A phenylalanine set among small and polar helix residues marks the middle of the binding site on this target, a thioredoxin-like fold domain-containing protein from Candidatus Saccharibacteria. Facing it is a helical minibinder of 82 residues. All structures and outcomes here are computed, and none has been checked by experiment.

Target sequence: MRVVVVYKQATDYARRVDEFLEDFKRQTGRELETLDPDTREGSGFAQTYDVVEYPTIIAISDDGQIQNQWKGLPLPTLSEVSYYV

Starting binder: SVVDRAVRFARRNLRRRPRTVRMVERIAARVRELKGRPLTGEQRRAVDSIENVLRVLLKYAPGNPKFWARVSAILLRRAEAI

A model of the two together, with the target as the first chain:
Amino acid sequence: MRVVVVYKQATDYARRVDEFLEDFKRQTGRELETLDPDTREGSGFAQTYDVVEYPTIIAISDDGQIQNQWKGLPLPTLSEVSYYV
Amino acid sequence: SVVDRAVRFARRNLRRRPRTVRMVERIAARVRELKGRPLTGEQRRAVDSIENVLRVLLKYAPGNPKFWARVSAILLRRAEAI
């Protein structure tokens, strides 16, 4: 199981995502994978999983199946996301 | 190359889905052919997009043969249209 956060740094929402990621690490000891949709890997991921809204958080099983997805704002709670790590 | 990795992966791990393996092989053959000639910017971006999706399948979905089958069908149609 892995959780991927797709977002862009130079946006009006990025600070909220950064704070979420910091809080998540503080609470769980885990760092979530992040992808910028404007990079090679991030654009491929967004195309493959049809991510068209940012930020988006996706929980994916080890075989690549979506287990849960949170599109846009507001961000989910830390507890909701931590269930998948 | 990513197309070589995708073909090796499909042959090793998707043996019970021979149509999917054949689609991945055809995608790889078309990408190799296209990369052997000068391309427009639009054609280059289309080839890059196909390769990027293959990278994601290899990284995020190695154990999902049904997902490989669905995405490979889409990629093959894209590759043939370039």
């Amino acid at each position: 199981m892995r959780v991927v956060v797709v977002y862009k740094q130079a946006t009006d929402y990025a600070r909220r995502v950064d704070e979420f990621l910091e809080d998540f690490k503080r609470q769980t000891g885990r760092e979530l994978e992040t992808l910028d949709p404007d990079t090679r890997e991030g654009s491929g991921f967004a195309q493959t999983y049809d991510v068209v809204e940012y930020p988006t958080i996706i929980a994916i099983s080890d075989d690549g199946q979506i287990q849960n997805q949170w599109k846009g704002l507001p961000l989910p709670t830390l507890s909701e996301v931590s269930y998948y790590v | 190359s990513v197309v070589d990795r995708a073909v090796r992966f499909a042959r090793r791990n998707l043996r019970r889905r021979p149509r999917t393996v054949r689609m991945v092989e055809r995608i790889a053959a078309r990408v190799r052919e296209l990369k052997g000639r000068p391309l427009t910017g639009e054609q280059r971006r289309a080839v890059d997009s196909i390769e990027n999706v293959l990278r994601v399948l290899l990284k995020y979905a190695p154990g999902n043969p049904k997902f490989w089958a669905r995405v490979s069908a889409i990629l093959l149609r894209r590759a043939e249209a370039i």

The phenylalanine is target F45, and binder V56 and Y60 rest against it from helix 3. A loop and helix 4 supply the binder's other contacts. Each trial makes one or two swaps in the template, meaning the best design so far, which at first is the starting binder.

## Trial 1: D48E and N52D

Per the model, binding after D48E and N52D moves sharply upward. In binder helix 3, D48 has no lasting target contact, whereas the longer E48 reaches target R40. N52 already lies against that arginine, and D52 adds a salt bridge to it. Acids plausibly suit this positive spot, though the trial cannot divide the credit between them. Both swaps enter the template.

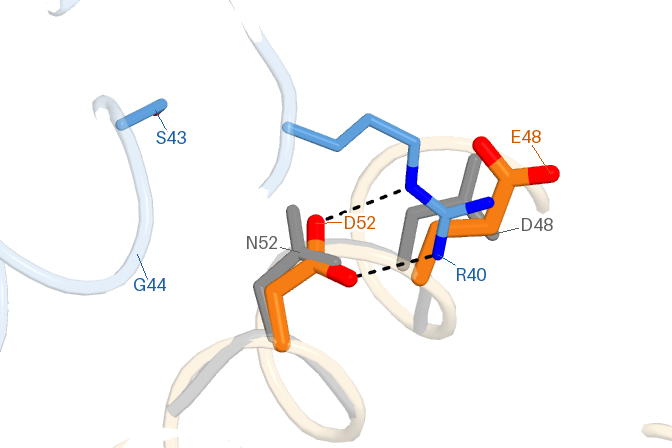
D48E and N52D near target R40, S43 and G44, with old side chains in gray, new ones in orange and target residues in blue. Only one of the repeated predictions is pictured each time, with dashes for its possible hydrogen bonds; only those that persist from model to model count as bonds in the text.

## Trial 2: A61I

With A61I, affinity for the target is expected to drop steeply. Binder A61 sits in the loop and only grazes target Y49, D63 and G64. With isoleucine there, the model cannot place the binder reliably. A bulky, branched side chain may not fit so close to the target, and alanine stays.

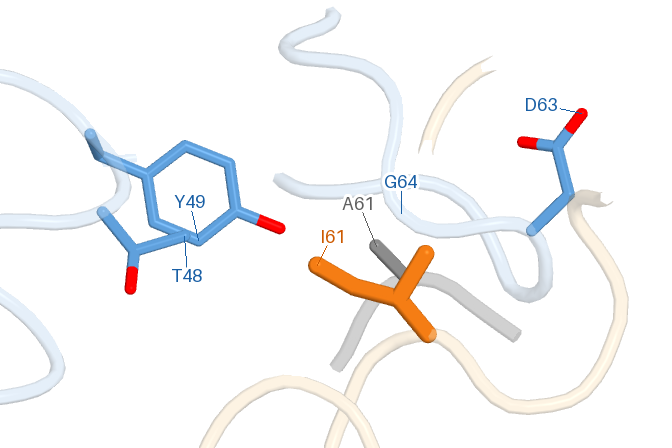
A61I beside target T48, Y49, D63 and G64.

## Trial 3: V53Y

The V53Y variant, set against the template, is predicted to be a much weaker binder. V53 in helix 3 rests on target Q47. Tyrosine touches T48 as well, but the hydrogen bond from binder R78 to Q47 disappears. The ring probably crowds that polar pairing, which shows how added contact can carry a cost nearby. Valine is kept.

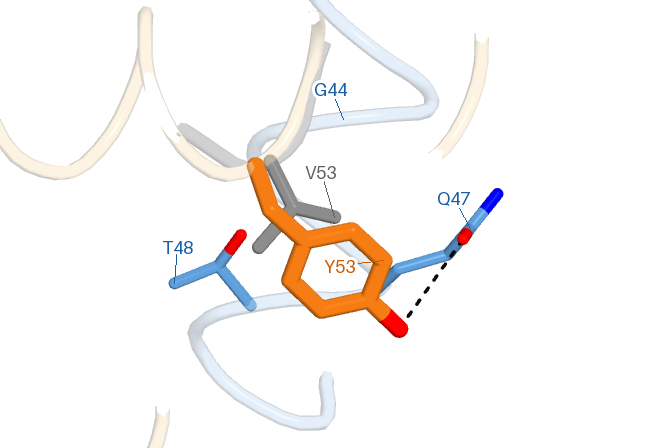
V53Y with target G44, Q47 and T48.

## Trial 4: S49Q

It would seem that S49Q leaves modelled affinity far lower. Binder S49, a helical turn from V53, hydrogen-bonds to target Q47, while glutamine merely brushes it. Both side chains can form hydrogen bonds, but the longer one likely overshoots this partner. The template retains serine.

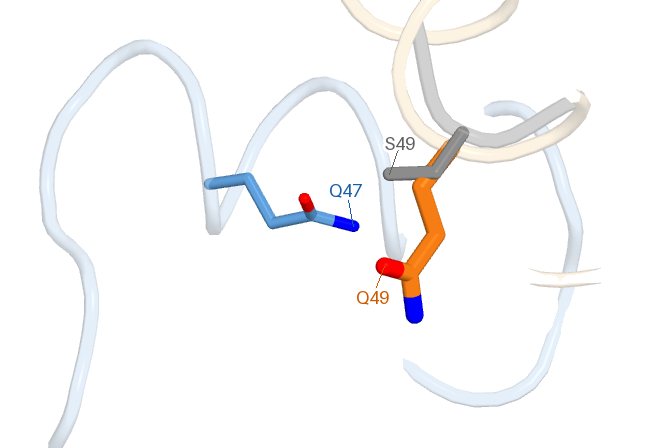
S49Q next to target Q47.

## Trial 5: F67L

Predicted binding improves over the template with F67L. In binder helix 4, F67 lies against target T48 and Y49, and leucine keeps only the Y49 contact. Meanwhile, binder N64 gains a hydrogen bond to the backbone of target G64. The smaller hydrophobic side chain may let the neighboring loop settle closer. F67L is carried forward.

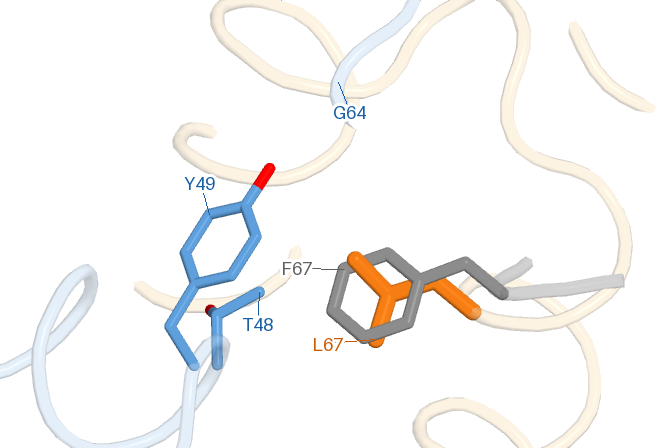
F67L among target T48, Y49 and G64.

## Trial 6: V56I

The computed effect of V56I is reduced engagement of the target. Binder V56 nestles against target G44, F45 and T48, where the glycine's lack of a side chain allows a close approach. Isoleucine keeps these contacts and reaches E41, but binder Y60 loses its hydrogen bond to that glutamate. Even one extra carbon appears to disturb the fit, so valine remains.

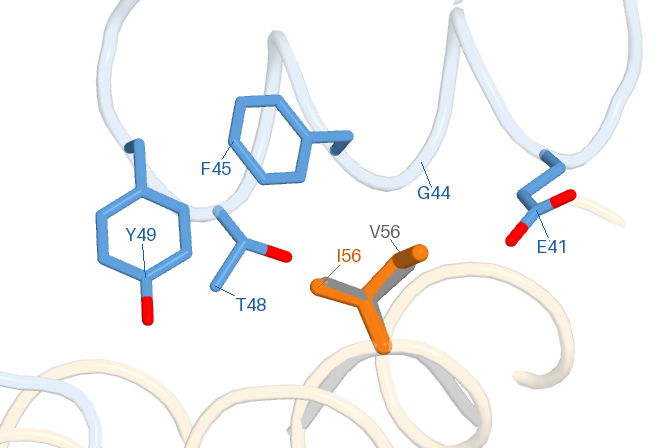
V56I with target E41, G44, F45, T48 and Y49.

## Trial 7: V21Y

Per the model, binding after V21Y moves neither up nor down to any real degree. Neither residue at this position in binder helix 2 makes a persistent target contact. Elsewhere, binder Y60 gains a backbone hydrogen bond to target Y49, and binder N64 meets target Q65, without evident benefit. The swap is not adopted.

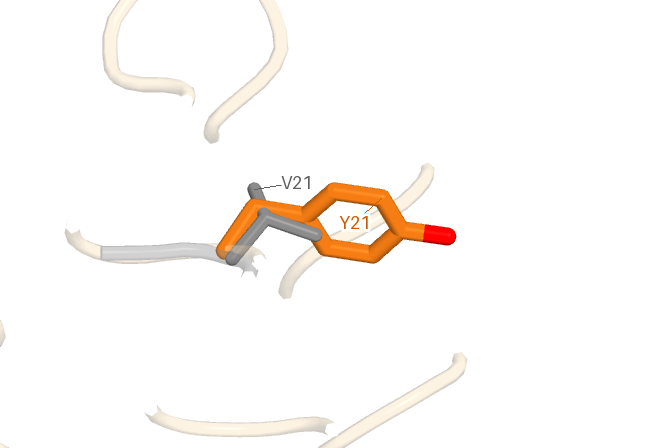
V21Y on the binder, with no target residue near enough to draw.

## Trial 8: N64Y and L67H

When N64Y and L67H are made together, affinity is expected to decrease greatly. In the binder loop, Y64 preserves the backbone pairing with target D63 and touches G64 and Q65, but lacks asparagine's hydrogen bond to the G64 backbone. H67 keeps leucine's contact with target Y49, leans on T48 and bonds to its backbone. Binder Y60 trades its backbone bond with target G64 for one with Y49.

Losing the bonds to G64 may outweigh the additions, although neither swap can be blamed alone. Both are dropped.

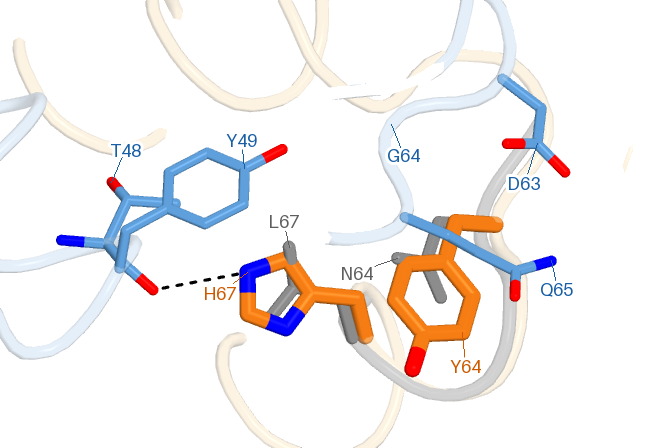
N64Y and L67H near target T48, Y49, D63, G64 and Q65.

## Trial 9: R78L

The R78L variant is modelled as a far weaker binder than the template. R78 extends from binder helix 4 to hydrogen-bond with target Q47, and the leucine variant yields no dependable bound arrangement. A shorter, nonpolar side chain cannot supply that bond, which is a likely reason for the loss. Arginine stays.

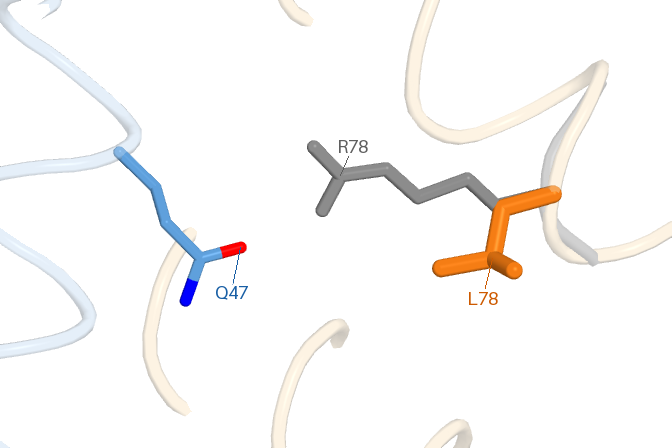
R78L near target Q47, with the variant overlaid on the template's pose.

## Trial 10: N13D

N13D appears to leave predicted affinity about where it was. The position belongs to binder helix 1, and neither asparagine nor aspartate holds a contact with the target. The new charge presumably matters little because it has no partner across the interface. The template is unchanged.

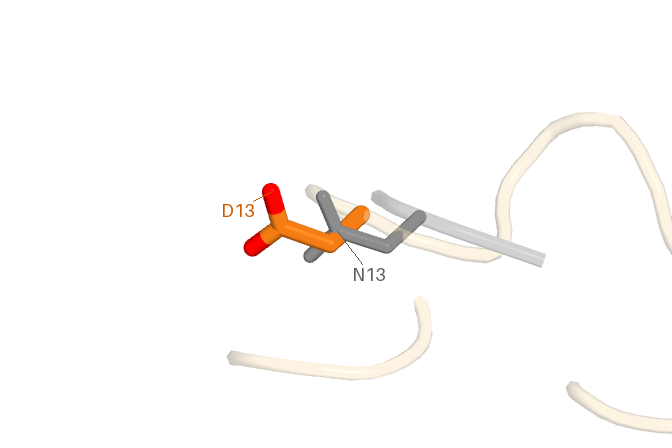
N13D on the binder, with the target's residues too distant to show.

## Trial 11: D52Q

Computed binding deteriorates severely with D52Q. Binder D52 lies against target R40 and forms a salt bridge with it, while neutral glutamine leaves the binder's placement uncertain. Given that the earlier asparagine also lacked the bridge, negative charge looks valuable here, though glutamine's extra length could contribute too. Aspartate is retained.

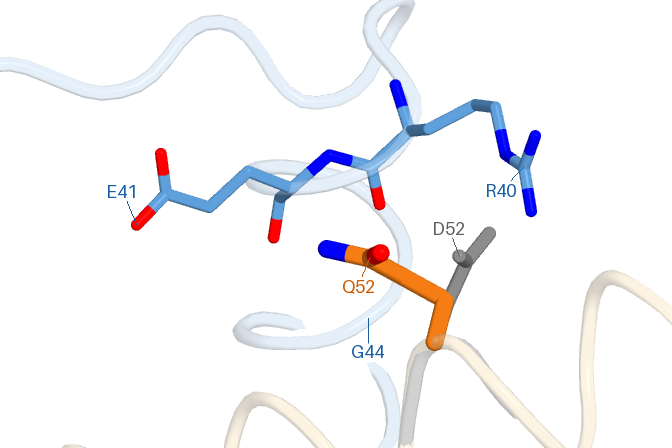
D52Q superimposed on the template's pose, beside target R40, E41 and G44.

## Trial 12: Y60W

The modelled effect of Y60W is greatly reduced binding. Binder Y60 contacts target R2, E33, F45 and Y49, and hydrogen-bonds to E33 and E41. Tryptophan keeps the backbone bond to target G64 and reaches V4 and I60 in the strands, but gives up Y49 and the bonds to the glutamates. Binder K59 also ends up near the like charge of target R2. More hydrophobic surface seems a poor exchange for the tyrosine hydroxyl, and Y60 stays.

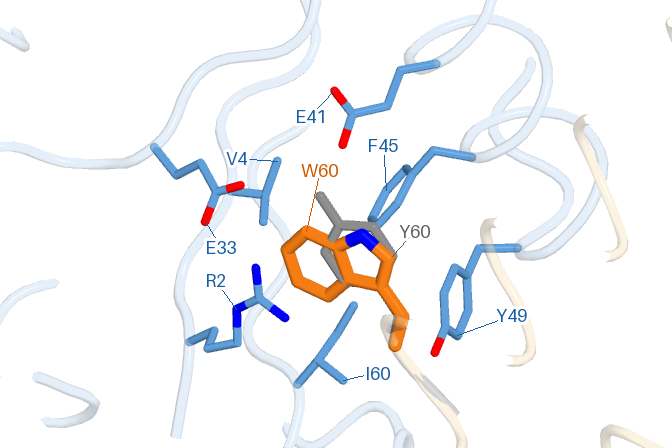
Y60W surrounded by target R2, V4, E33, E41, F45, Y49 and I60.

## Trial 13: E48G and R70K

Per the model, binding after E48G and R70K moves a long way downward. Glycine removes the side chain that rests on target R40, and lysine loses the faint contact between binder R70 and target T48. Binder Y60 also leaves target Y49, and binder G63 loses its backbone bond to target D63. Glycine may loosen helix 3 as well, but the effects of the swaps cannot be separated. Neither is kept.

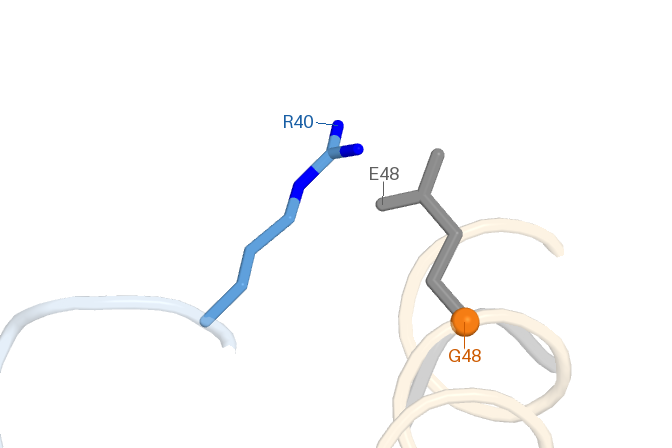
E48G beside target R40.

## Trial 14: V56L and R70E

With V56L and R70E, affinity is expected to fall heavily. In the template, V56 fits against target G44, F45 and T48, and R70 skims T48. The variant has no trustworthy docking geometry, so its contacts cannot explain the result. Leucine might crowd the site as isoleucine seems to, or glutamate might be repelled by target D50. Both swaps are set aside.

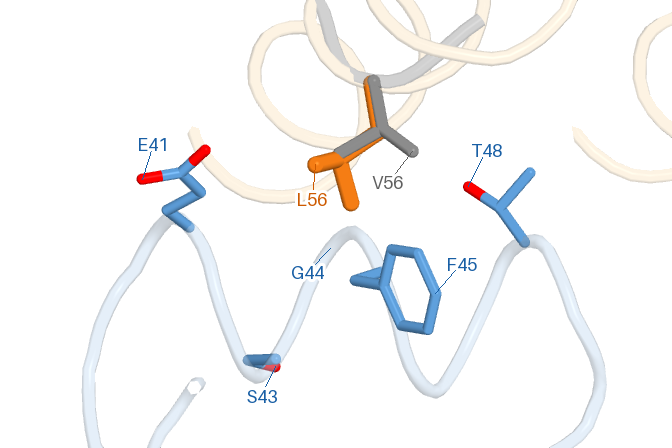
V56L placed on the template's pose, with target E41, S43, G44, F45 and T48.

## Trial 15: R78K

The R78K variant, set against the template, is predicted to be a roughly equivalent binder. Lysine preserves arginine's hydrogen bond to target Q47. Read alongside R78L, this suggests that the position needs a long hydrogen-bond donor and that either basic residue serves. R78 remains in the template.

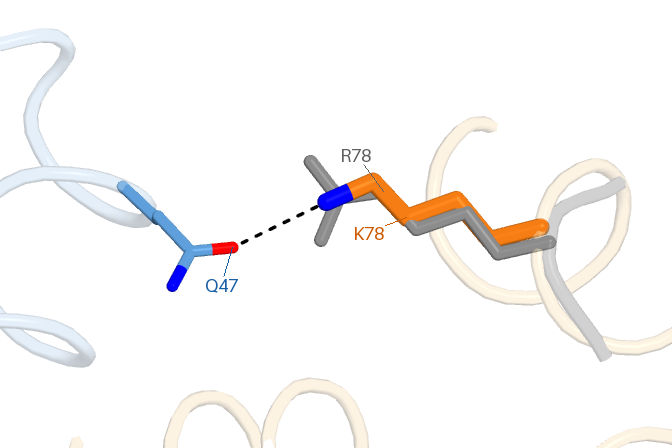
R78K next to target Q47.

## Trial 16: V71K

It would seem that V71K leaves computed affinity higher. V71 in binder helix 4 scarcely reaches target T48. Lysine lies along T48, hydrogen-bonds to the Q47 backbone and forms a salt bridge with target D50, which binder R70 now pairs with too. Its long carbon chain and charged tip appear well matched to a surface that ends in an acid. V71K joins the template.

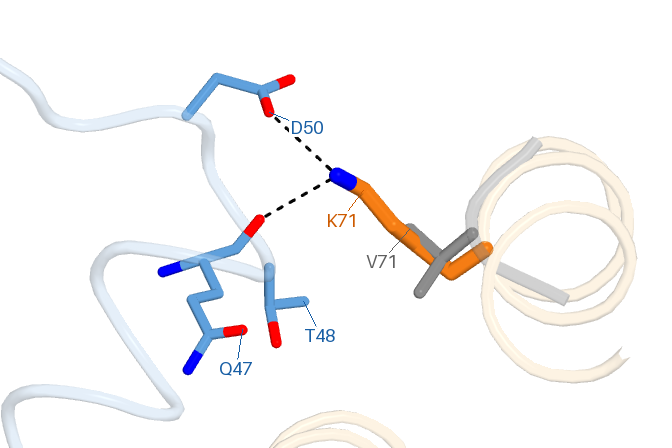
V71K with target Q47, T48 and D50.

## The resulting design

The best design overall carries D48E, N52D, F67L and V71K. Its predicted binding is far better than that of the starting binder, and its interface is modelled with confidence.

Final binder: SVVDRAVRFARRNLRRRPRTVRMVERIAARVRELKGRPLTGEQRRAVESIEDVLRVLLKYAPGNPKLWARKSAILLRRAEAI

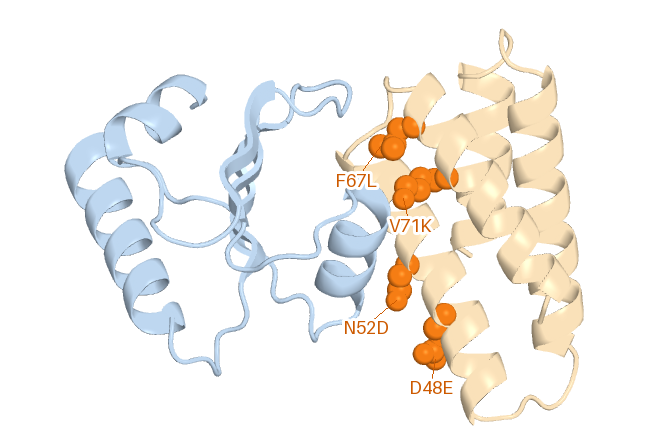
The whole final complex, with the target in pale blue, the binder in pale orange and side chains that differ from the start as orange spheres.

## What this target wants

At the center, the predictions favor compact valines at binder positions 53 and 56, against the target helix that bears G44, F45, Q47 and T48. They prefer tyrosine at 60, where it combines contact with target F45 and a hydrogen bond to E33. Leucine at 67 suits target Y49 better than phenylalanine does, and a binder loop with A61 and N64 allows hydrogen bonding to the backbone of target D63 and G64.

Around that center, the predictions favor complementary charges. Binder E48 and D52 face target R40, binder K59 pairs with target E33 and E41, and binder R70 and K71 meet target D50. Target Q47 is best served by a short serine at binder position 49 and a long donor, arginine or lysine, at 78.

The models argue against extra bulk at binder positions 53, 56 and 61, and against swaps that sacrifice a salt bridge or hydrogen bond at 49, 52, 60 or 78. The swaps tried away from the interface, at 13 and 21, offer no predicted gain.